# Recognition of CutR by a helical minibinder

CutR is a transcriptional regulatory protein from Streptomyces lividans. Its partner here is a three-helix minibinder of 68 residues.

Target sequence: MRVLVVEDEQLLADAVATGLRREAMAVDVVYDGAAALERIGVNDYDVVVLDRDLPLVHGDDVCRKIVELGMPTRVLMLTASGDVSDRVEGLEIGADDYLPKPFAFSELIARVRALGRRTSVPLPPVLERAGIKLDPNRREVFRDGKEVQLAPKEFAVLEVLMRSEGAVVSAEQLLEKAWDENTDPFTNVVRVTVMTLRRKLGEPPVIVTVPGSGYRI

Starting binder: SEEEELREILKANLKFVEENGMPLGDLMWEALIEFLENKNFEKVRKMIKEFVKEAKKWLKEVEEAEKQ

Predicted complex (target, then binder):
């Protein structure tokens, strides 16, 4: 899922982007409406998280432009007020959902995921390997018939390994496929994610480290 | 100012989370919201101290996992 975050409060914008990236999303960030319109014209986004109160080019105008162009992009509008009239105005402009500030990060994630699921794409098949059953659509994982609760990045890593059908997947490939291309290649994030994934999958181990090369399942 | 100082600390904490693959936890998010909405800088400082403790613990867990 590719998301554009549009928010002029840079600390909030960066925190939202960081959190969504931890949730296995590819995220671009811009801090004003003009930059938002430029990015939307160049990239295909599934969801735009759009602050209503932007300087110069207001969020309402960005949303109207998306709707006028007939783009399949879904819009989650962030508003400074929980007032019913502000929510109604957002929906009348053509936003797909809205979220008043302040919000829980779990609520933001849930709304972004719900909007990202509204596309008409063929359902990918359930993956099975080494006693693991992974359903990409339900985001469910079972080991030997027992459900395993995985964090979003753990799920993404497992899916990449299972789709590779026993081939060795390097840490660099995992970073590229399960994170975004802007992530620092010297990060610990892949090792930590594999560690926690192994712990949750339990015994006997199904993920094999191939020293100097990567991981396989 | 205190606000500018805390803003830079929060920026650095977010960069640490992203660079090290640390989950964006409730504590980091709540500290950010407290800073932006309530400007209760004393509470924000306490939350930052707790975040530093969590970050140190997380790094130790990463180092131990690398030895296995």
């Amino acid at each position: 899922m590719r998301v554009l975050v549009v928010e002029d409060e840079q600390l909030l914008a960066d925190a939202v982007a960081t959190g969504l990236r931890r949730e296995a999303m590819a995220v671009d960030v811009v801090y004003d409406g003009a930059a938002a319109l430029e990015r939307i014209g160049v990239n295909d986004y599934d969801v735009v998280v759009l602050d209503r109160d932007l300087p110069l080019v207001h969020g309402d105008d960005v949303c109207r432009k998306i709707v006028e162009l007939g783009m399949p992009t879904r819009v989650l509008m962030l508003t400074a007020s929980g007032d019913v009239s502000d929510r109604v105005e957002g929906l009348e402009i053509g936003a797909d959902d809205y979220l008043p500030k302040p919000f829980a990060f779990s609520e933001l994630i849930a709304r972004v995921r719900a909007l990202g699921r509204r596309t008409s794409v063929p359902l990918p098949p359930v993956l099975e390997r080494a006693g693991i059953k992974l359903d990409p659509n339900r985001r469910e994982v079972f080991r030997d018939g027992k459900e395993v609760q995985l964090a979003p990045k753990e799920f993404a890593v497992l899916e990449v390994l299972m789709r590779s059908e026993g081939a060795v997947v390097s840490a660099e490939q995992l970073l590229e496929k399960a994170w975004d291309e802007n992530t620092d290649p010297f990060t610990n994030v892949v090792r930590v994610t594999v560690m926690t994934l192994r712990r949750k999958l339990g015994e006997p181990p199904v993920i094999v480290t191939v020293p100097g090369s990567g991981y396989r399942i | 100012s205190e606000e500018e100082e805390l803003r830079e600390i929060l920026k650095a904490n977010l960069k640490f989370v992203e660079e090290n693959g640390m989950p964006l936890g409730d504590l980091m998010w709540e500290a950010l919201i407290e800073f932006l909405e309530n400007k209760n800088f004393e509470k924000v400082r306490k939350m930052i101290k707790e975040f530093v403790k969590e970050a140190k613990k997380w790094l130790k867990e990463v180092e131990e996992a690398e030895k296995q």

The site on CutR has two parts. One joins the helix bearing Leu11, Ala15 and Arg22 to the stretch from Lys101 to Phe105; the other surrounds Val189 and Val192 on a separate helix. All structures and binding effects described here are computed, not measured. Each variant is made from, and compared with, the best design so far, called the incumbent.

## 1. F35E

In the F35E variant, predicted binding is weaker than in the incumbent. Binder Phe35 rests against target Leu11. Glutamate gives up that contact and sits near target Asp14, and the binder docks differently. Lost hydrophobic packing and charge repulsion are both plausible causes.

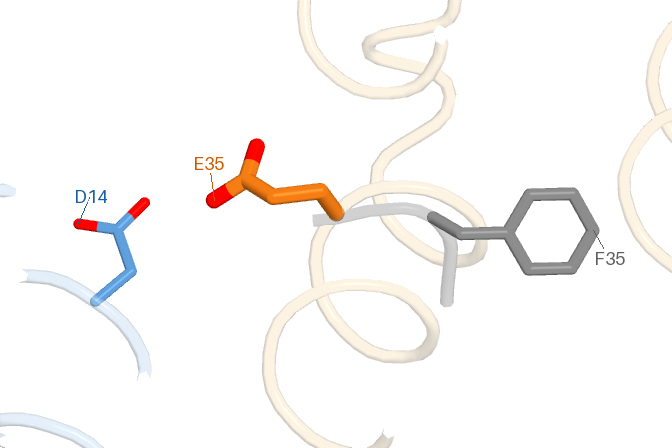
F35E beside target Asp14, with the old side chain gray, the new one orange and target residues blue. Here and below, any dashes link polar atoms that lie close in one sampled model; the text goes by what most predictions agree on, which may be fewer bonds.

## 2. E37K and W58Y

For E37K with W58Y, we would expect weaker binding. Lysine keeps the glutamate's contact with target Pro102, and tyrosine packs against target Val192, which the tryptophan only grazes. Elsewhere, binder Leu24 leaves target Gly19, and binder Glu18 approaches the like-charged target Glu181. This variant cannot separate the two mutations.

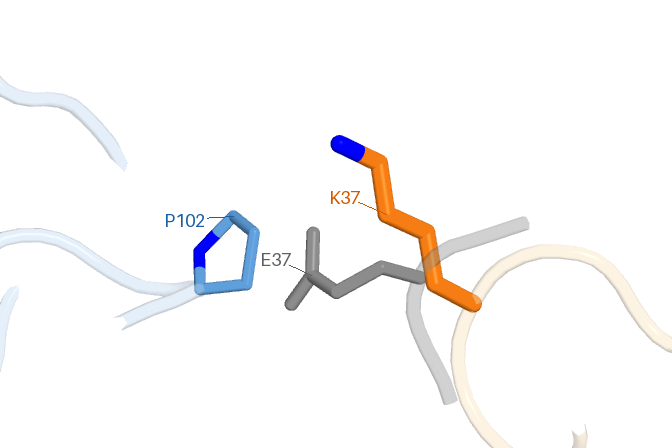
E37K beside target Pro102.

## 3. L14Q

The prediction classes L14Q as strongly affinity-reducing. Binder Leu14 lies against target Asp14 and Ala15, and with glutamine no reliable docking emerges. A polar amide is probably costly to bury where a hydrocarbon fits.

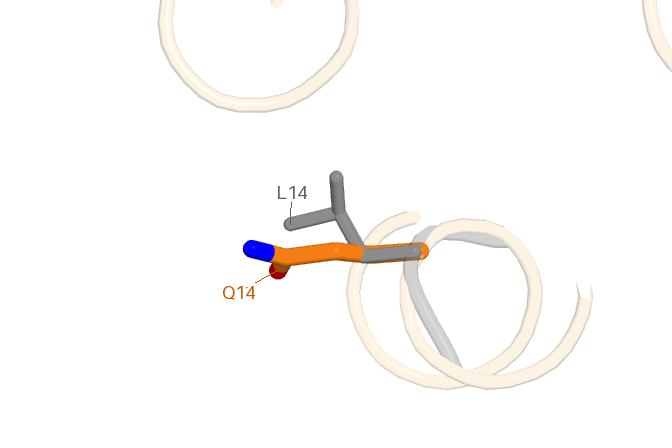
Close-up of L14Q.

## 4. L10I and M22E

For L10I with M22E, modelled binding is far lower. Binder Leu10 packs against target Leu11, while binder Met22 brushes target Arg22. Glutamate might seem suited to that arginine, but the variant cannot be placed with confidence, so the contacts leave the loss unexplained.

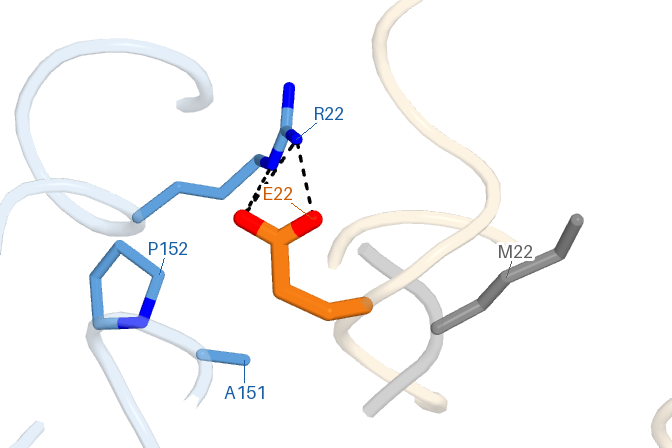
M22E with target Arg22, Ala151 and Pro152.

## 5. R7Y and N20E

With R7Y and N20E, the computed association is much weaker. Binder Arg7 forms a salt bridge with target Glu9, which neutral tyrosine cannot reproduce, and N20E introduces a charge near target Val189. Either could matter, but the new arrangement is too uncertain to tell.

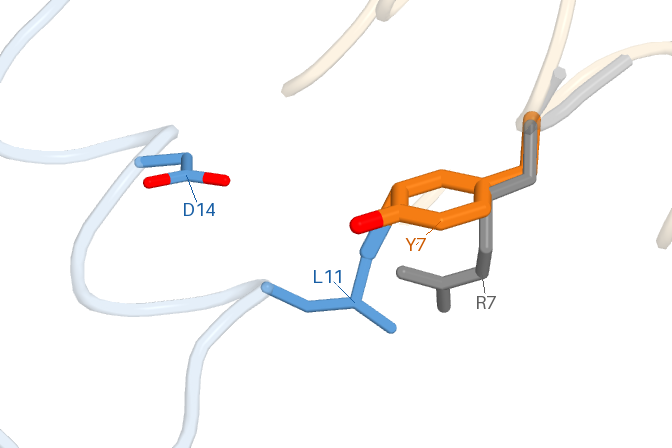
R7Y with target Leu11 and Asp14.

## 6. W29I

For W29I, we would expect far weaker binding. Binder Trp29 nestles among target Leu12, Ala15, Val16, Phe103 and Phe105 and hydrogen-bonds to the Phe103 backbone. Isoleucine makes no lasting contact, and the binder shifts. It lacks a side-chain donor and is presumably too small to fill the pocket.

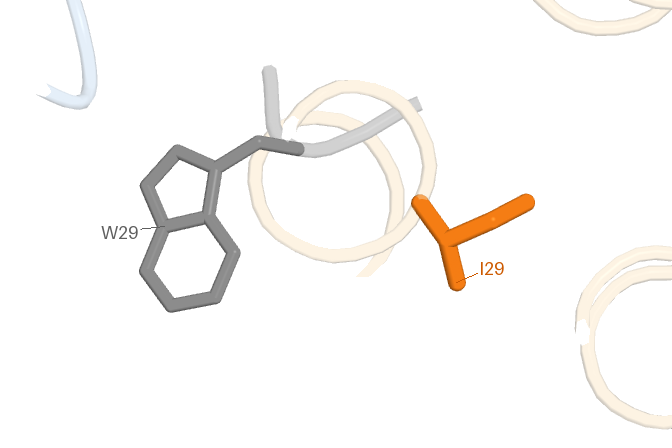
Close-up of W29I.

## 7. E18K and N20Q

E18K with N20Q is predicted to be sharply affinity-reducing. Binder Glu18 hydrogen-bonds to target Thr18 and pairs with target Arg21, though it also lies near target Asp180. Lysine would forfeit the salt bridge, but no dependable complex emerges, and N20Q may contribute.

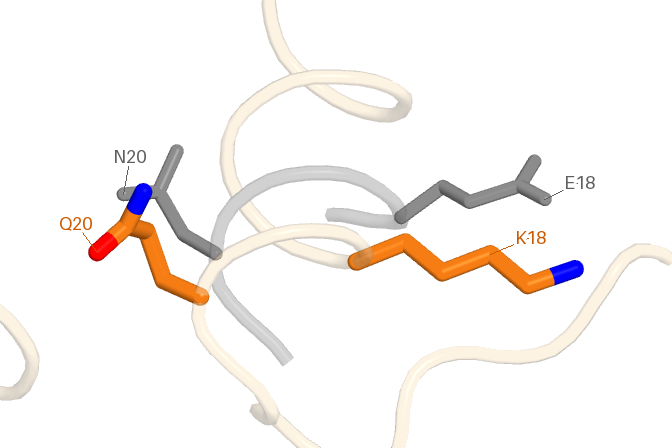
Close-up of E18K and N20Q.

## 8. N20V

For N20V, modelled binding holds about steady. Binder Asn20 only skims target Val189, and valine has no consistent partner, suggesting that the asparagine contributes little. The mutation is not retained.

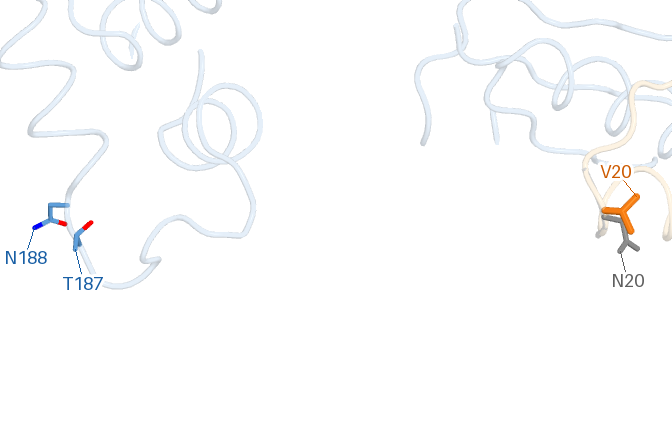
N20V with target Thr187 and Asn188.

## 9. N20F and E61F

In the variant with N20F and E61F, predicted binding is much weaker. Binder Asn20 is peripheral and binder Glu61 has no persistent target contact, so lost contacts do not explain the result. Two bulky rings may be hard to accommodate, but the docking is too uncertain to show this.

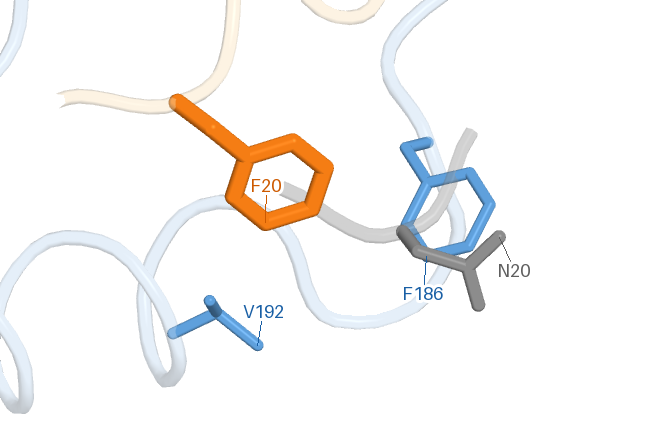
N20F with target Phe186 and Val192.

## 10. L36T and W58I

For L36T with W58I, expected binding falls far below the incumbent's. Binder Leu36 lies against target Glu9 and Leu12, and binder Trp58 grazes target Val192. Both replacements are smaller and β-branched, which could cost packing or helix stability; the variant has no well-defined placement.

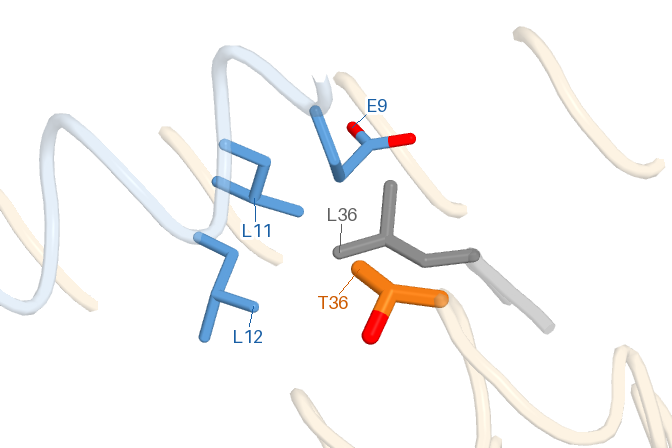
L36T with target Glu9, Leu11 and Leu12.

## 11. W58Y

The prediction classes W58Y as roughly affinity-neutral, and the incumbent stays. The tryptophan's glancing contact with target Val192 fades at little apparent cost. The loss in variant 2 therefore probably comes from E37K or from the combination.

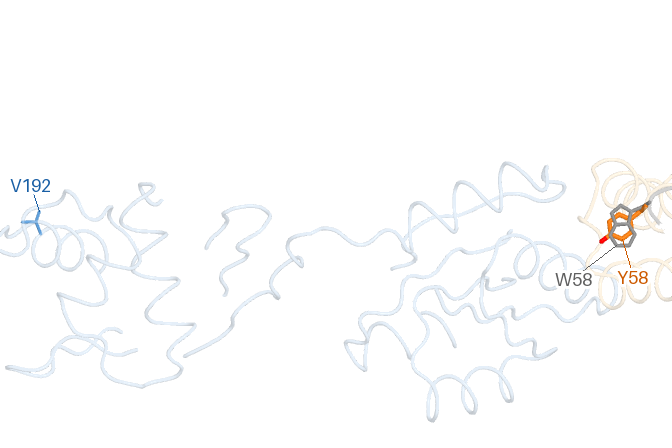
W58Y beside target Val192.

## 12. E18H and E37M

For E18H with E37M, computed binding is lower. Histidine makes only light contacts, losing the hydrogen bond to target Thr18 and the salt bridge to target Arg21. Methionine reaches target Lys101 as well as Pro102. The lost polar bonds may outweigh the added packing, although neither mutation is tested alone.

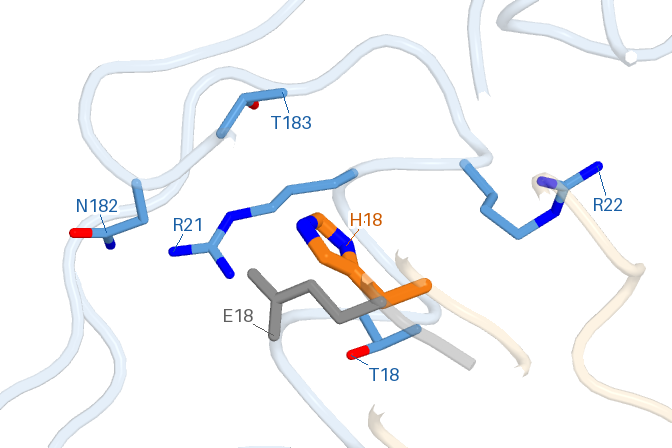
E18H with target Thr18, Arg21, Arg22, Asn182 and Thr183.

## 13. W29Y and L32V

With W29Y and L32V, the modelled association is weaker. Tyrosine preserves the hydrogen bond to the target Phe103 backbone and the aromatic packing, but no longer reaches target Leu12 or Val16. Binder Val32 trades target Leu12 for Ala15. A less completely filled pocket is a likely explanation.

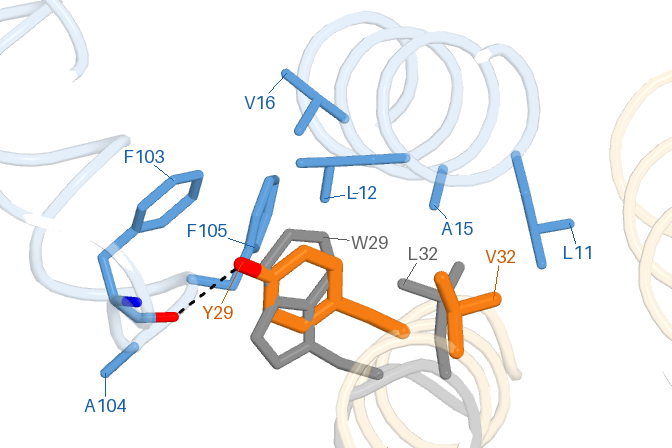
W29Y and L32V among target Leu11, Leu12, Ala15, Val16, Phe103 and Phe105.

## 14. G21Q and E61M

For G21Q with E61M, the prediction is that binding is probably weaker. Glutamine packs against target Val189, which glycine scarcely reaches, and methionine brushes target Val192, Met195 and Thr196. Binder Glu64 gains a salt bridge to target Arg199, while binder Glu18 loses its hydrogen bond to target Thr18. These mixed changes offer no clear cause.

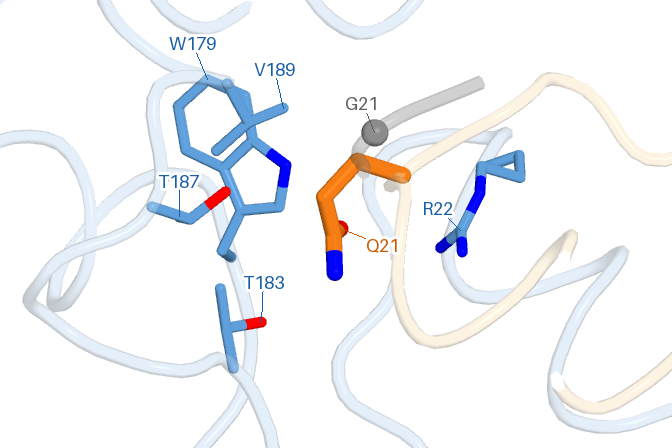
G21Q with target Arg22, Trp179, Thr187 and Val189.

## 15. V17T

V17T is predicted to be affinity-reducing. Both side chains only graze target Thr18, but binder Leu24 loses target Gly19 and Phe105, and binder Glu37 loses target Pro102. Exchanging a methyl for a hydroxyl may thus act indirectly, by altering how the binder sits.

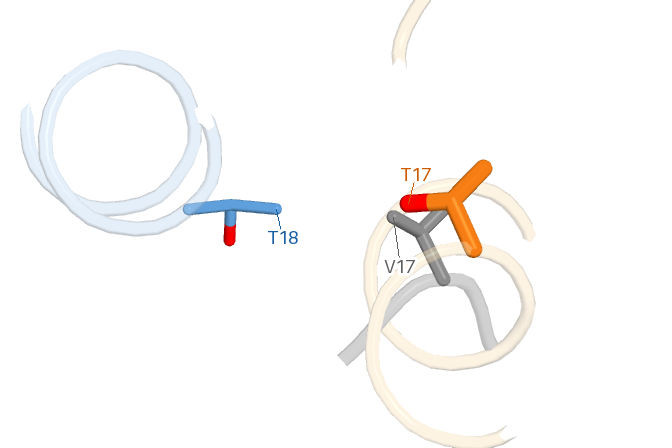
V17T beside target Thr18.

## 16. G21A and E37Y

For G21A with E37Y, predicted binding is higher, and this variant becomes the incumbent. Binder Ala21, in the loop after helix 1, packs against target Val189 and Val192 and makes a backbone hydrogen bond with target Arg22. Binder Tyr37, on helix 2, covers target Lys101 in addition to Pro102. A methyl suits the two valines, and a ring suits proline and the lysine's hydrocarbon stem, so either mutation or both may be responsible.

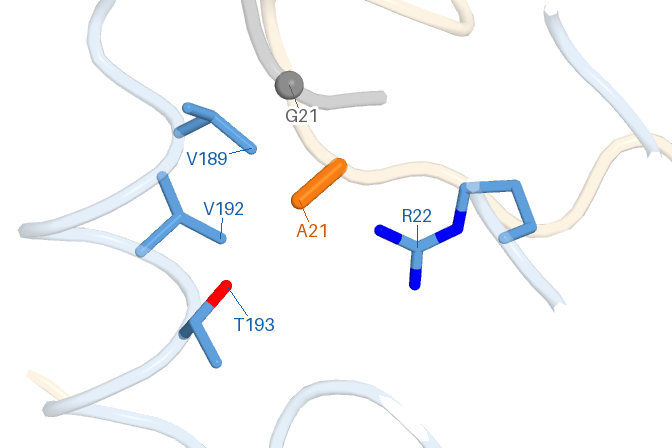
G21A with target Arg22, Val189, Val192 and Thr193.

## 17. L24F

In the L24F variant, modelled binding is slightly stronger, and the mutation is carried forward. This binder loop residue keeps its contacts with target Gly19 and Phe105 and adds Thr18 and Arg22. The broader ring apparently covers more of the helix face left open by the target glycine.

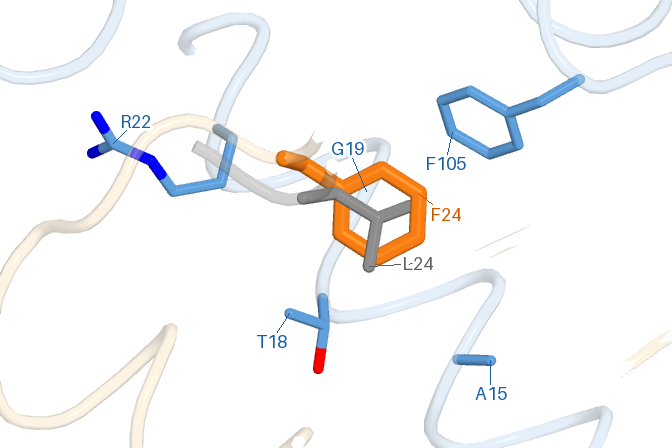
L24F with target Ala15, Thr18, Gly19, Arg22 and Phe105.

## 18. V17N and A65Y

For V17N with A65Y, we would expect weaker binding. Asparagine exchanges packing against target Thr18 for hydrogen bonds to target Arg22, and tyrosine settles against target Met195 and Arg198. Meanwhile, binder Ala21 loses its bond to that same Arg22, and binder Leu32 loses target Leu12. The new contacts may come at the expense of established ones.

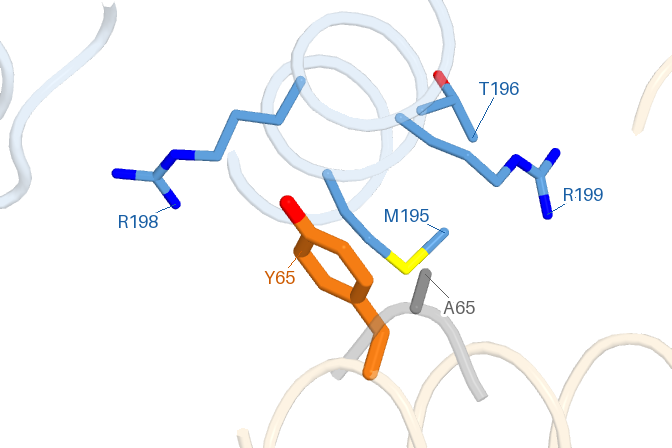
A65Y with target Met195, Thr196, Arg198 and Arg199.

## 19. N13M and L32V

The prediction classes N13M with L32V as affinity-enhancing, and both are retained. Binder position 13 has no regular target contact before or after. Binder Val32 keeps target Leu11 and Ala15 but releases Leu12, binder Leu36 gains target Leu11, and binder Glu18 loses its hydrogen bond to target Thr18.

These contacts do not readily explain the gain; methionine may stabilize helix 1, but its effect is not isolated. Since L32V also occurs in variant 13, the loss there may owe more to W29Y, although the backgrounds differ.

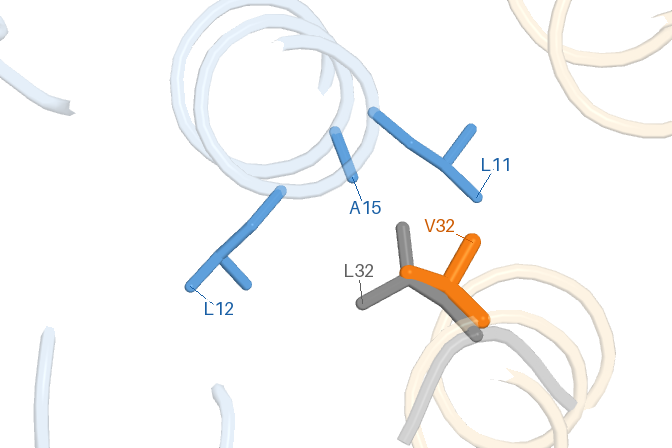
L32V with target Leu11, Leu12 and Ala15.

## The resulting design

The best design carries N13M, G21A, L24F, L32V and E37Y. It is predicted to bind far better than the starting binder, with a confidently modelled interface.

Final binder: SEEEELREILKAMLKFVEENAMPFGDLMWEAVIEFLYNKNFEKVRKMIKEFVKEAKKWLKEVEEAEKQ

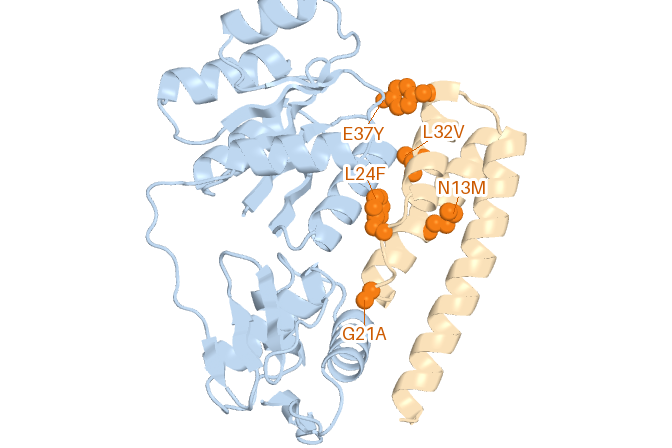
The final complex, with the target pale blue, the binder pale orange and the mutated side chains as orange spheres.

## What CutR asks of a binder

The predictions favor a hydrophobic core built around binder Trp29, whose ring spans the pocket between target Leu12 and Phe105 and bonds to the Phe103 backbone. Around it, binder Leu10, Leu14, Val32, Phe35 and Leu36 cover target Leu11, Leu12 and Ala15. At the margins, the favored design has alanine at binder position 21, aromatic rings at 24 and 37, and valine at 17. It keeps salt bridges from binder Arg7, Glu18 and Glu66 to target Glu9, Arg21 and Arg191, respectively, though none is tested in isolation.

The predictions disfavor a smaller side chain at binder position 29 and polar replacements at 14, 17 and 35. Variants that remove the charge at 7 or the acid at 18 also fare worse, each alongside a second mutation. Binder positions 20 and 58 tolerate valine and tyrosine, respectively, without evident benefit.